# Designing an antibody Fv against excisionase

The target was excisionase from Bacillota: MAKSIEDLSTKFLLTFEESSIYFGIGKNKLRNMANYSNTPPDWVVHNGNKTLIKRVLLEKYLLNAETI

The starting Fv, with heavy (HC) and light (LC) chains each numbered sequentially, was: VH: EVQLVQSGAEVKKPGSSVKVSCKASGYTFRSYLISWVRQAPGQGLEWMGEIILMIDTPYYAQKFQGRVTITADESTSTAYMELSSLRSEDTAVYYCARRPLFPLQDPTYWGQGTLVTVSS VL: NFMLTQPHSVSESPGKTVTISCTRSSGSILTSYIQWYQQRPGSAPTTVIYRSTIRPSGVPDRFSGSIDSSSNSASLTISGLKTEDEADYYCQSDDLDTDEVVFGGGTKLTVL

Co-folded model of the target and the binder:
């Protein structure tokens, strides 16, 4: 494999593919989660034509979803 | 205690549709996936599709695209799978399963299964 | 999509150790976790291993899961075999590119 979870754990911003590997969520599911509401979640960054994921913020979001 | 309770066995004619329900309790329904897996007599497990409850969005196996519809009603904590244009080879036990959205959640928990028999 | 290949059947005597393999056909076995399910005759499947190596609460510690990246495979190992372990065993993983769930073909374990 070209990328590992260990390599990705040091990056602040991840692509959808990298986030899919790191979080274990399918790419289409993750894309749909990012685009679900009209206002992007705080873990999503739009940088020109690219959409990137703030790794630490998505991690916190997912862990907090169990406590609501 | 987690429970997934499915609707009862059904006998259907070819060309008709079947809708199986799966009522969940004992956990936060919207935080997980509900997946549908079938098993023909003497055969292995075959994934049909699943729904992300959090965003009310289904995902289907390519084989079943166009014939299966997966929905959920969060107010009753119930998921549904409808399979249309039934054929005899659709005779199987249909399982719902609560699957983790991400790996750190609790592992897969299976419903009891629903036998659907398609015969002329 | 990738395939997960399991042996059709395995057998071993009570008290012995058996290993059931699960080989991924393309892409690395390390890209997504492996689950193992036990299905006794007439019953729904139950999870015996998730996240490739973790036992759910209530699963005996004689069940273990492992990954071998060199053979691109996962393994379920059952030590101290008991007659109640006689069942079908399925491995499962996620195809993160297509969002599909992939099951192995299943392995019938016979305890002689």

All structures and binding effects described here were computed, not measured.

## Trial 1

Glutamate in place of LC Leu96, introduced into the starting design, shifted predicted binding sharply for the worse. This CDR-L3 leucine had rested against target Gly24, Ile25 and Gly26 and shared a backbone hydrogen bond with Lys27. Glutamate merely grazed Lys27, suggesting that a carboxylate suited this uncharged stretch of loop poorly. The starting design remained the incumbent.

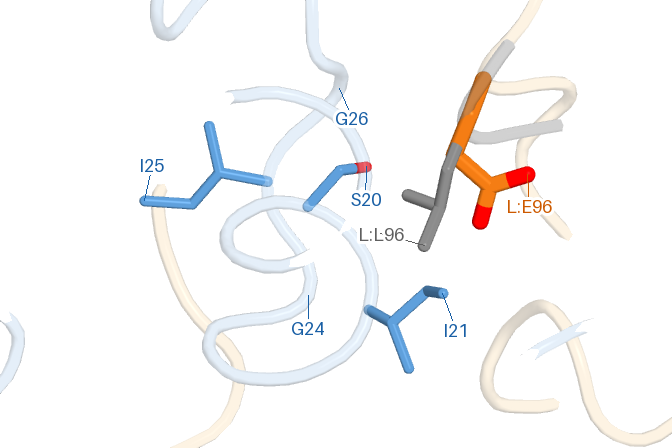
Glutamate (orange) in place of LC Leu96 (gray), with target Gly24, Ile25 and Gly26 (blue). In every panel, a dashed line is a polar contact in that particular model; only those that persist from model to model count as bonds in the text.

## Trial 2

Tyrosine in place of HC Glu50, with glycine in place of LC Leu96, was a predicted loser by a wide margin. The pair removed a CDR-H2 salt bridge to target Lys29 along with the leucine's packing. No reliable binding arrangement emerged, and the two effects could not be separated.

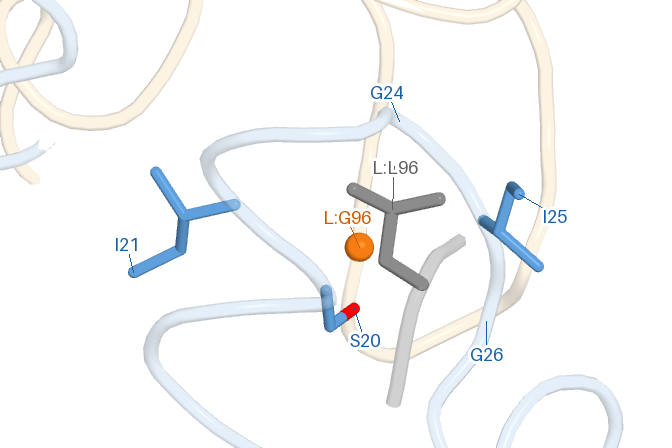
Glycine in place of LC Leu96, with target Gly24, Ile25 and Gly26.

## Trial 3

Modelling glutamine in place of HC Leu33 with glutamate in place of LC Leu96 suggested poorer binding. Glutamate again forfeited the loop packing, while in CDR-H1 glutamine hydrogen-bonded to target Lys29, which HC Leu33 had only brushed. The decline was milder than with glutamate alone, so this bond may have partly compensated.

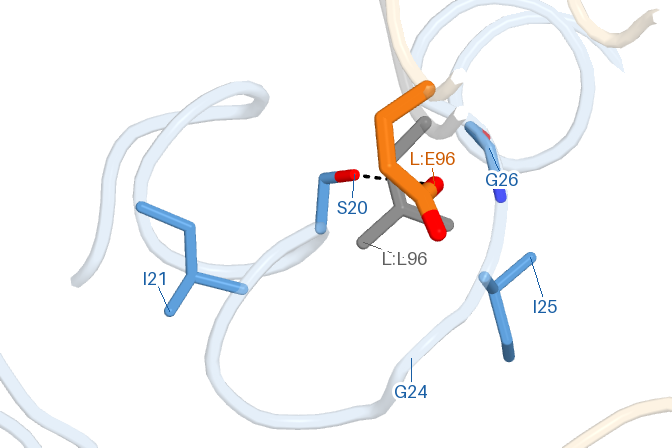
Glutamate in place of LC Leu96, with target Ile21, Gly24, Ile25 and Gly26.

## Trial 4

Introducing arginine in place of LC Asp99 gave a steep decline in predicted binding. This CDR-L3 aspartate had hydrogen-bonded to the backbone of target Asn28 and Lys29 and formed a salt bridge with Lys29. The variant could not be placed with confidence; a long, positive side chain probably conflicted with a site suited to a short, negative one.

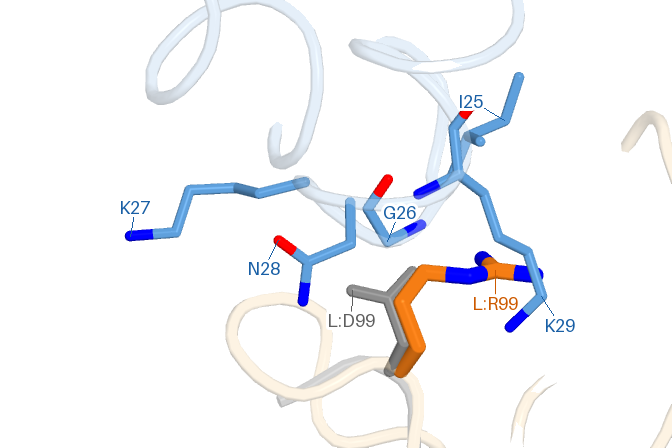
Arginine in place of LC Asp99, overlaid on the earlier pose, with target Lys27, Asn28 and Lys29.

## Trial 5

According to the model, tyrosine in place of LC Asp99 probably lowered affinity greatly. Again no dependable structure of the complex resulted. Since a neutral replacement also fared badly, charge reversal was unlikely to be the whole explanation: both substitutions removed the carboxylate and added bulk.

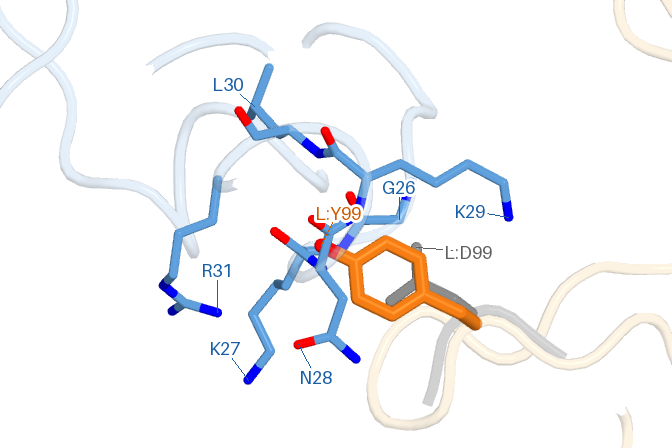
Tyrosine in place of LC Asp99, overlaid on the earlier pose, with target Gly26 through Arg31.

## Trial 6

Phenylalanine in place of HC Pro103 shifted the incumbent's predicted binding favorably. In CDR-H3, proline had touched target Gly24; phenylalanine lay against Tyr22 and Phe23 and made a backbone hydrogen bond with Phe23. Either the aromatic ring or a backbone freed from proline could have helped. Although LC Asp99 lost its salt bridge in this structure, the variant became the incumbent.

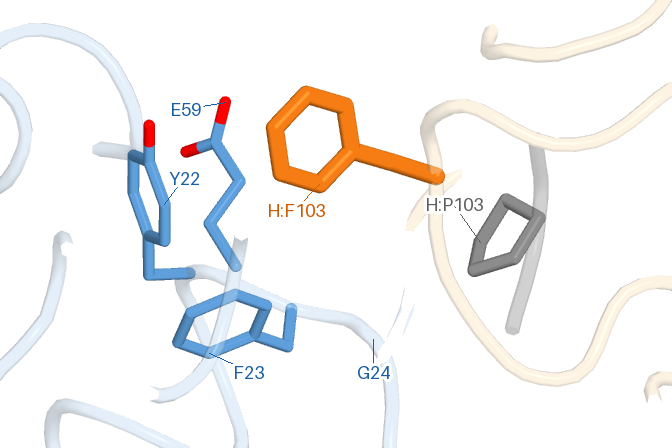
Phenylalanine in place of HC Pro103, with target Tyr22, Phe23 and Gly24.

## Trial 7

Alanine in place of HC Phe103 was roughly neutral for predicted binding. It gave up the packing against target Tyr22 and Phe23 but kept the backbone hydrogen bond. The preceding gain therefore probably owed more to the backbone than to the ring: both residues offer an amide hydrogen that proline lacks. The incumbent kept phenylalanine.

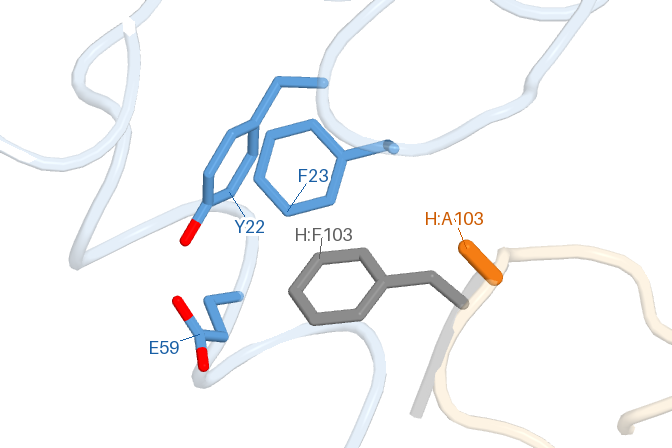
Alanine in place of HC Phe103, with target Tyr22, Phe23 and Glu59.

## Trial 8

Computation for threonine in place of LC Tyr33 and valine in place of LC Leu96 suggested poorer binding. In CDR-L1, threonine lost the tyrosine's contact with target Ile5. Valine kept the backbone bond to target Lys27 but lost packing against Ile21, Gly24 and Gly26. Both replacements may have been too short, though neither was tested alone.

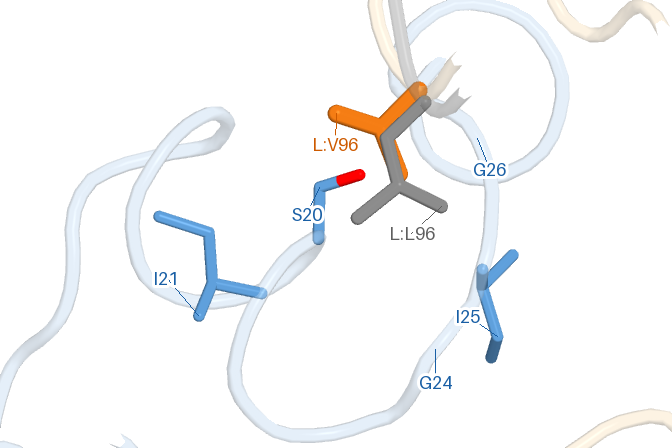
Valine in place of LC Leu96, with target Ile21, Gly24 and Gly26.

## Trial 9

Introducing glycine in place of HC Gln105 and isoleucine in place of LC Thr31 produced a large decline in computed binding. The CDR-H3 glutamine had hydrogen-bonded to target Glu66, and the CDR-L1 threonine had rested on target Ile21. Glycine could not supply that side-chain bond, but without a trustworthy pose the cause remained uncertain.

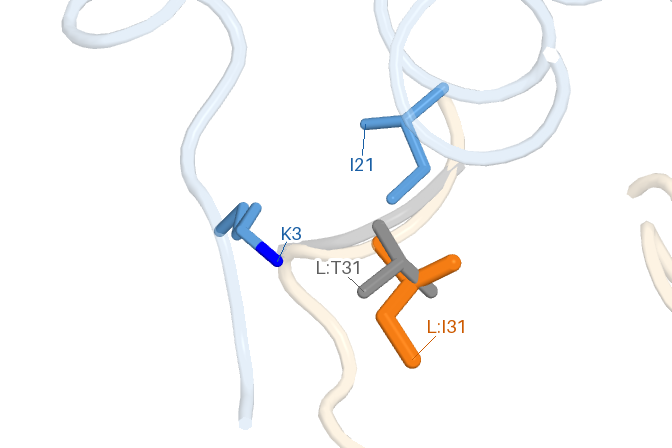
Isoleucine in place of LC Thr31, overlaid on the earlier pose, with target Lys3 and Ile21.

## Trial 10

Per the model, tyrosine in place of HC Phe102 probably boosted affinity. The CDR-H3 ring stayed against target Phe23, Ile25 and Leu62, lost contact with Leu63, and gained packing and a hydrogen bond with Glu66. Tyrosine apparently suited a hydrophobic patch with an acidic rim within reach of its hydroxyl. This variant became the incumbent.

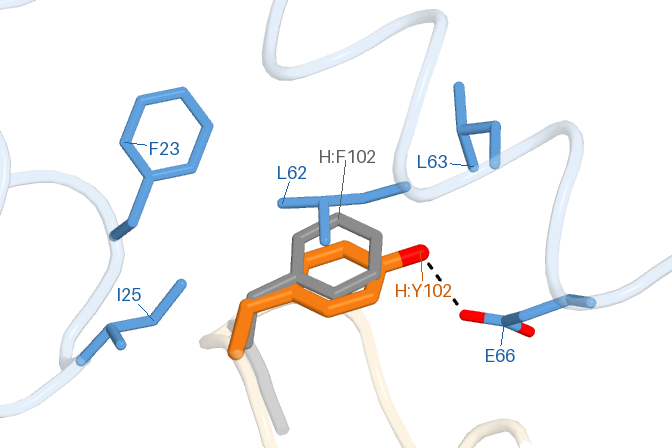
Tyrosine in place of HC Phe102, with target Phe23, Ile25, Leu62 and Glu66.

## Trial 11

Proline in place of HC Tyr102 and tyrosine in place of HC Phe103 shifted predicted binding very unfavorably. Proline touched only target Gly24, abandoning the hydrophobic patch and the bond to Glu66. The new tyrosine kept the phenylalanine's contacts and added a hydrogen bond to target Glu59. The contacts thus pointed toward proline, although its effect was not isolated.

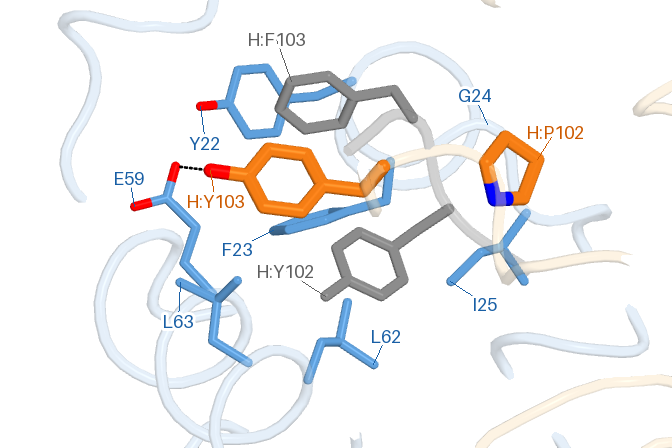
Proline in place of HC Tyr102 and tyrosine in place of HC Phe103, with target Tyr22, Phe23, Gly24 and Glu59.

## Trial 12

Isoleucine in place of HC Met54, with alanine in place of HC Thr57, was a loser for predicted binding. Within CDR-H2, isoleucine retained contact with target Tyr61 but not Ala65, while alanine gave up a marginal contact with target Asn32. Methionine's longer, flexible chain may have mattered, but either substitution could have contributed.

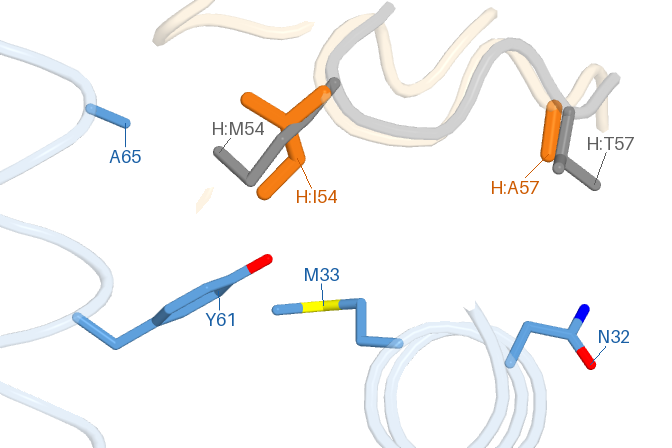
Isoleucine in place of HC Met54 and alanine in place of HC Thr57, with target Asn32, Tyr61 and Ala65.

## Trial 13

Modelling tyrosine in place of HC Glu50 with histidine in place of HC Thr57 suggested far poorer binding. No convincing pose was found. As in trial 2, an acidic partner of target Lys29 had been removed, a plausible shared cause, although the bulkier histidine near target Asn32 might also have interfered.

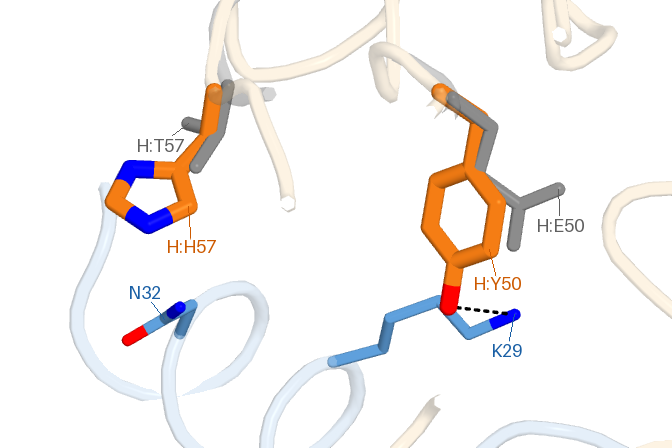
Tyrosine in place of HC Glu50 and histidine in place of HC Thr57, with target Lys29 and Asn32.

## Trial 14

Introducing valine in place of HC Tyr102 brought a severe decline in predicted binding. Valine still reached target Phe23 and Leu62 but not Ile25 or Glu66. Elsewhere, HC Glu50 lost packing against target Lys29, and HC Tyr59 against target Asn28, suggesting that the short, branched residue unsettled the wider interface.

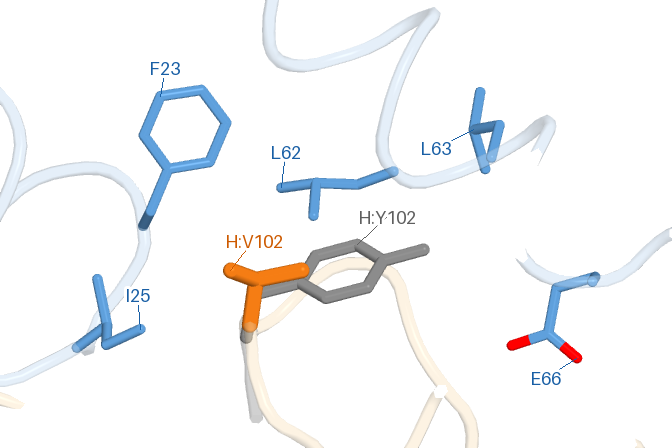
Valine in place of HC Tyr102, with target Phe23, Ile25, Leu62 and Glu66.

## Trial 15

By the model's estimate, tyrosine in place of HC Leu33 and proline in place of HC Tyr59 probably lowered affinity sharply. The leucine had by now packed against target Lys29; its replacement only skimmed Gly24 and Ile25. In CDR-H2, proline kept contact with target Lys29 but lost Asn28 and the hydrogen bond to Asn32. The binder also shifted position, obscuring each substitution's share.

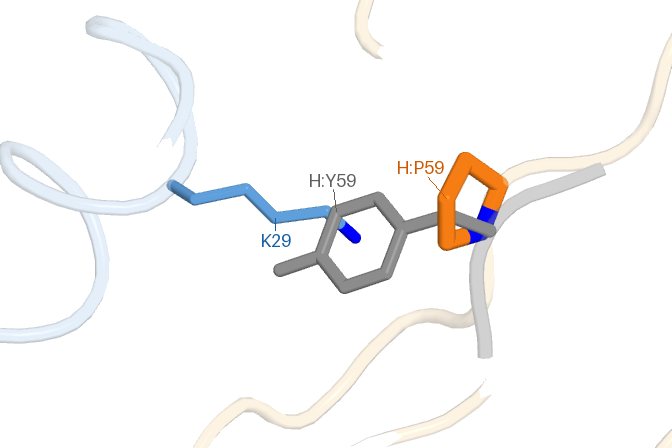
Proline in place of HC Tyr59, with target Lys29 and the old binder overlaid on the new pose.

## Trial 16

Leucine in place of HC Ile52 and asparagine in place of LC Asp94 moved predicted binding in a favorable direction. The CDR-H2 leucine kept contact with target Lys29 and added Met33, perhaps because its branching fitted better. In CDR-L3, asparagine, like aspartate, scarcely met target Gly24, although nearby LC Leu96 regained packing there. Neither substitution could be credited alone, and both entered the incumbent.

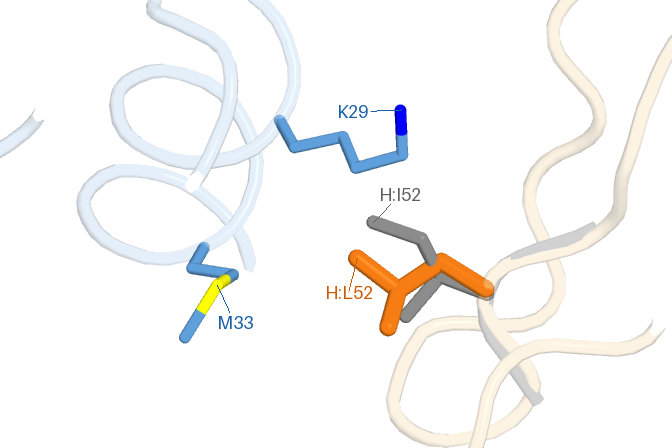
Leucine in place of HC Ile52, with target Lys29 and Met33.

## Trial 17

Serine in place of HC Tyr102 counted as a loser for computed binding. It touched target Phe23 and Ile25 but lost Leu62 and the hydrogen bond to Glu66, again suggesting that the site favored a ring's reach. The contacts did not explain why serine cost less than valine had in the previous incumbent.

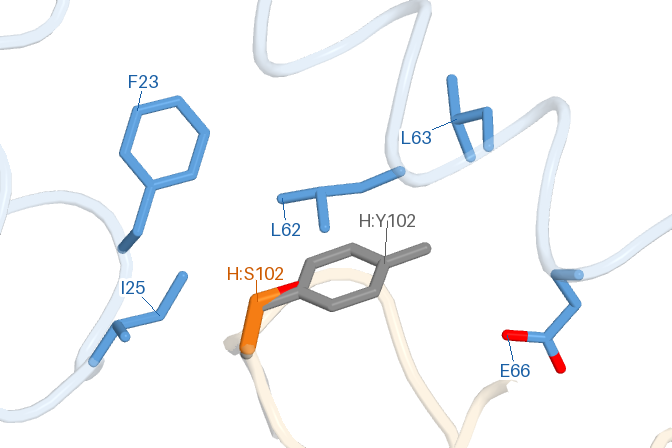
Serine in place of HC Tyr102, with target Phe23, Ile25, Leu62 and Glu66.

## Trial 18

Computation for aspartate in place of HC Leu33 and asparagine in place of LC Asp99 suggested much poorer binding. HC Asp33 exchanged packing against target Lys29 for a salt bridge. LC Asn99 merely rested on that lysine, losing the original salt bridge and the hydrogen bonds to target Lys27, Asn28 and Lys29. Relocating the negative charge apparently could not replace that network.

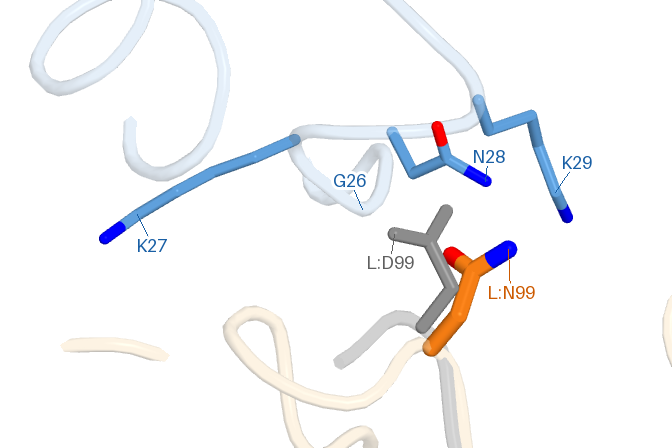
Asparagine in place of LC Asp99, with target Gly26, Lys27, Asn28 and Lys29.

## What the target wanted from a binder

The best design was that of trial 16, carrying HC Leu52, HC Tyr102, HC Phe103 and LC Asn94. Its interface was modelled with confidence, and its predicted binding was far better than that of the starting design.

Its sequence was: VH: EVQLVQSGAEVKKPGSSVKVSCKASGYTFRSYLISWVRQAPGQGLEWMGEILLMIDTPYYAQKFQGRVTITADESTSTAYMELSSLRSEDTAVYYCARRPLYFLQDPTYWGQGTLVTVSS VL: NFMLTQPHSVSESPGKTVTISCTRSSGSILTSYIQWYQQRPGSAPTTVIYRSTIRPSGVPDRFSGSIDSSSNSASLTISGLKTEDEADYYCQSNDLDTDEVVFGGGTKLTVL

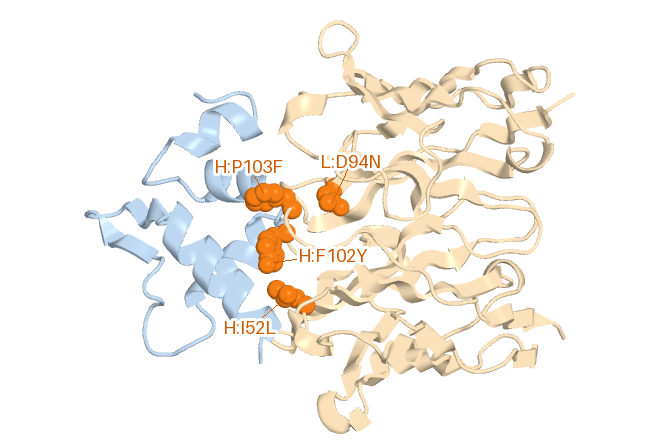
The final complex, with the target pale blue, the binder pale orange and side chains that differ from the start as orange spheres.

Around target Lys27 to Lys29, the predictions favored a short carboxylate at LC position 99, able to engage both the backbone and the Lys29 side chain. They also favored leucine at LC position 96, against target Ile21 and Gly24. In CDR-H3 they preferred tyrosine at HC position 102, spanning the target's hydrophobic patch and Glu66, and a residue at HC position 103 whose backbone could bond to target Phe23, with alanine serving about as well as phenylalanine.

Support for HC Glu50, Leu52, Met54, Tyr59 and Gln105 was less direct, coming only from paired substitutions. The predictions disfavored removing the acidic partners of target Lys29, putting a charged or shorter side chain at LC position 96, giving up the aromatic ring at HC position 102, and keeping proline at HC position 103.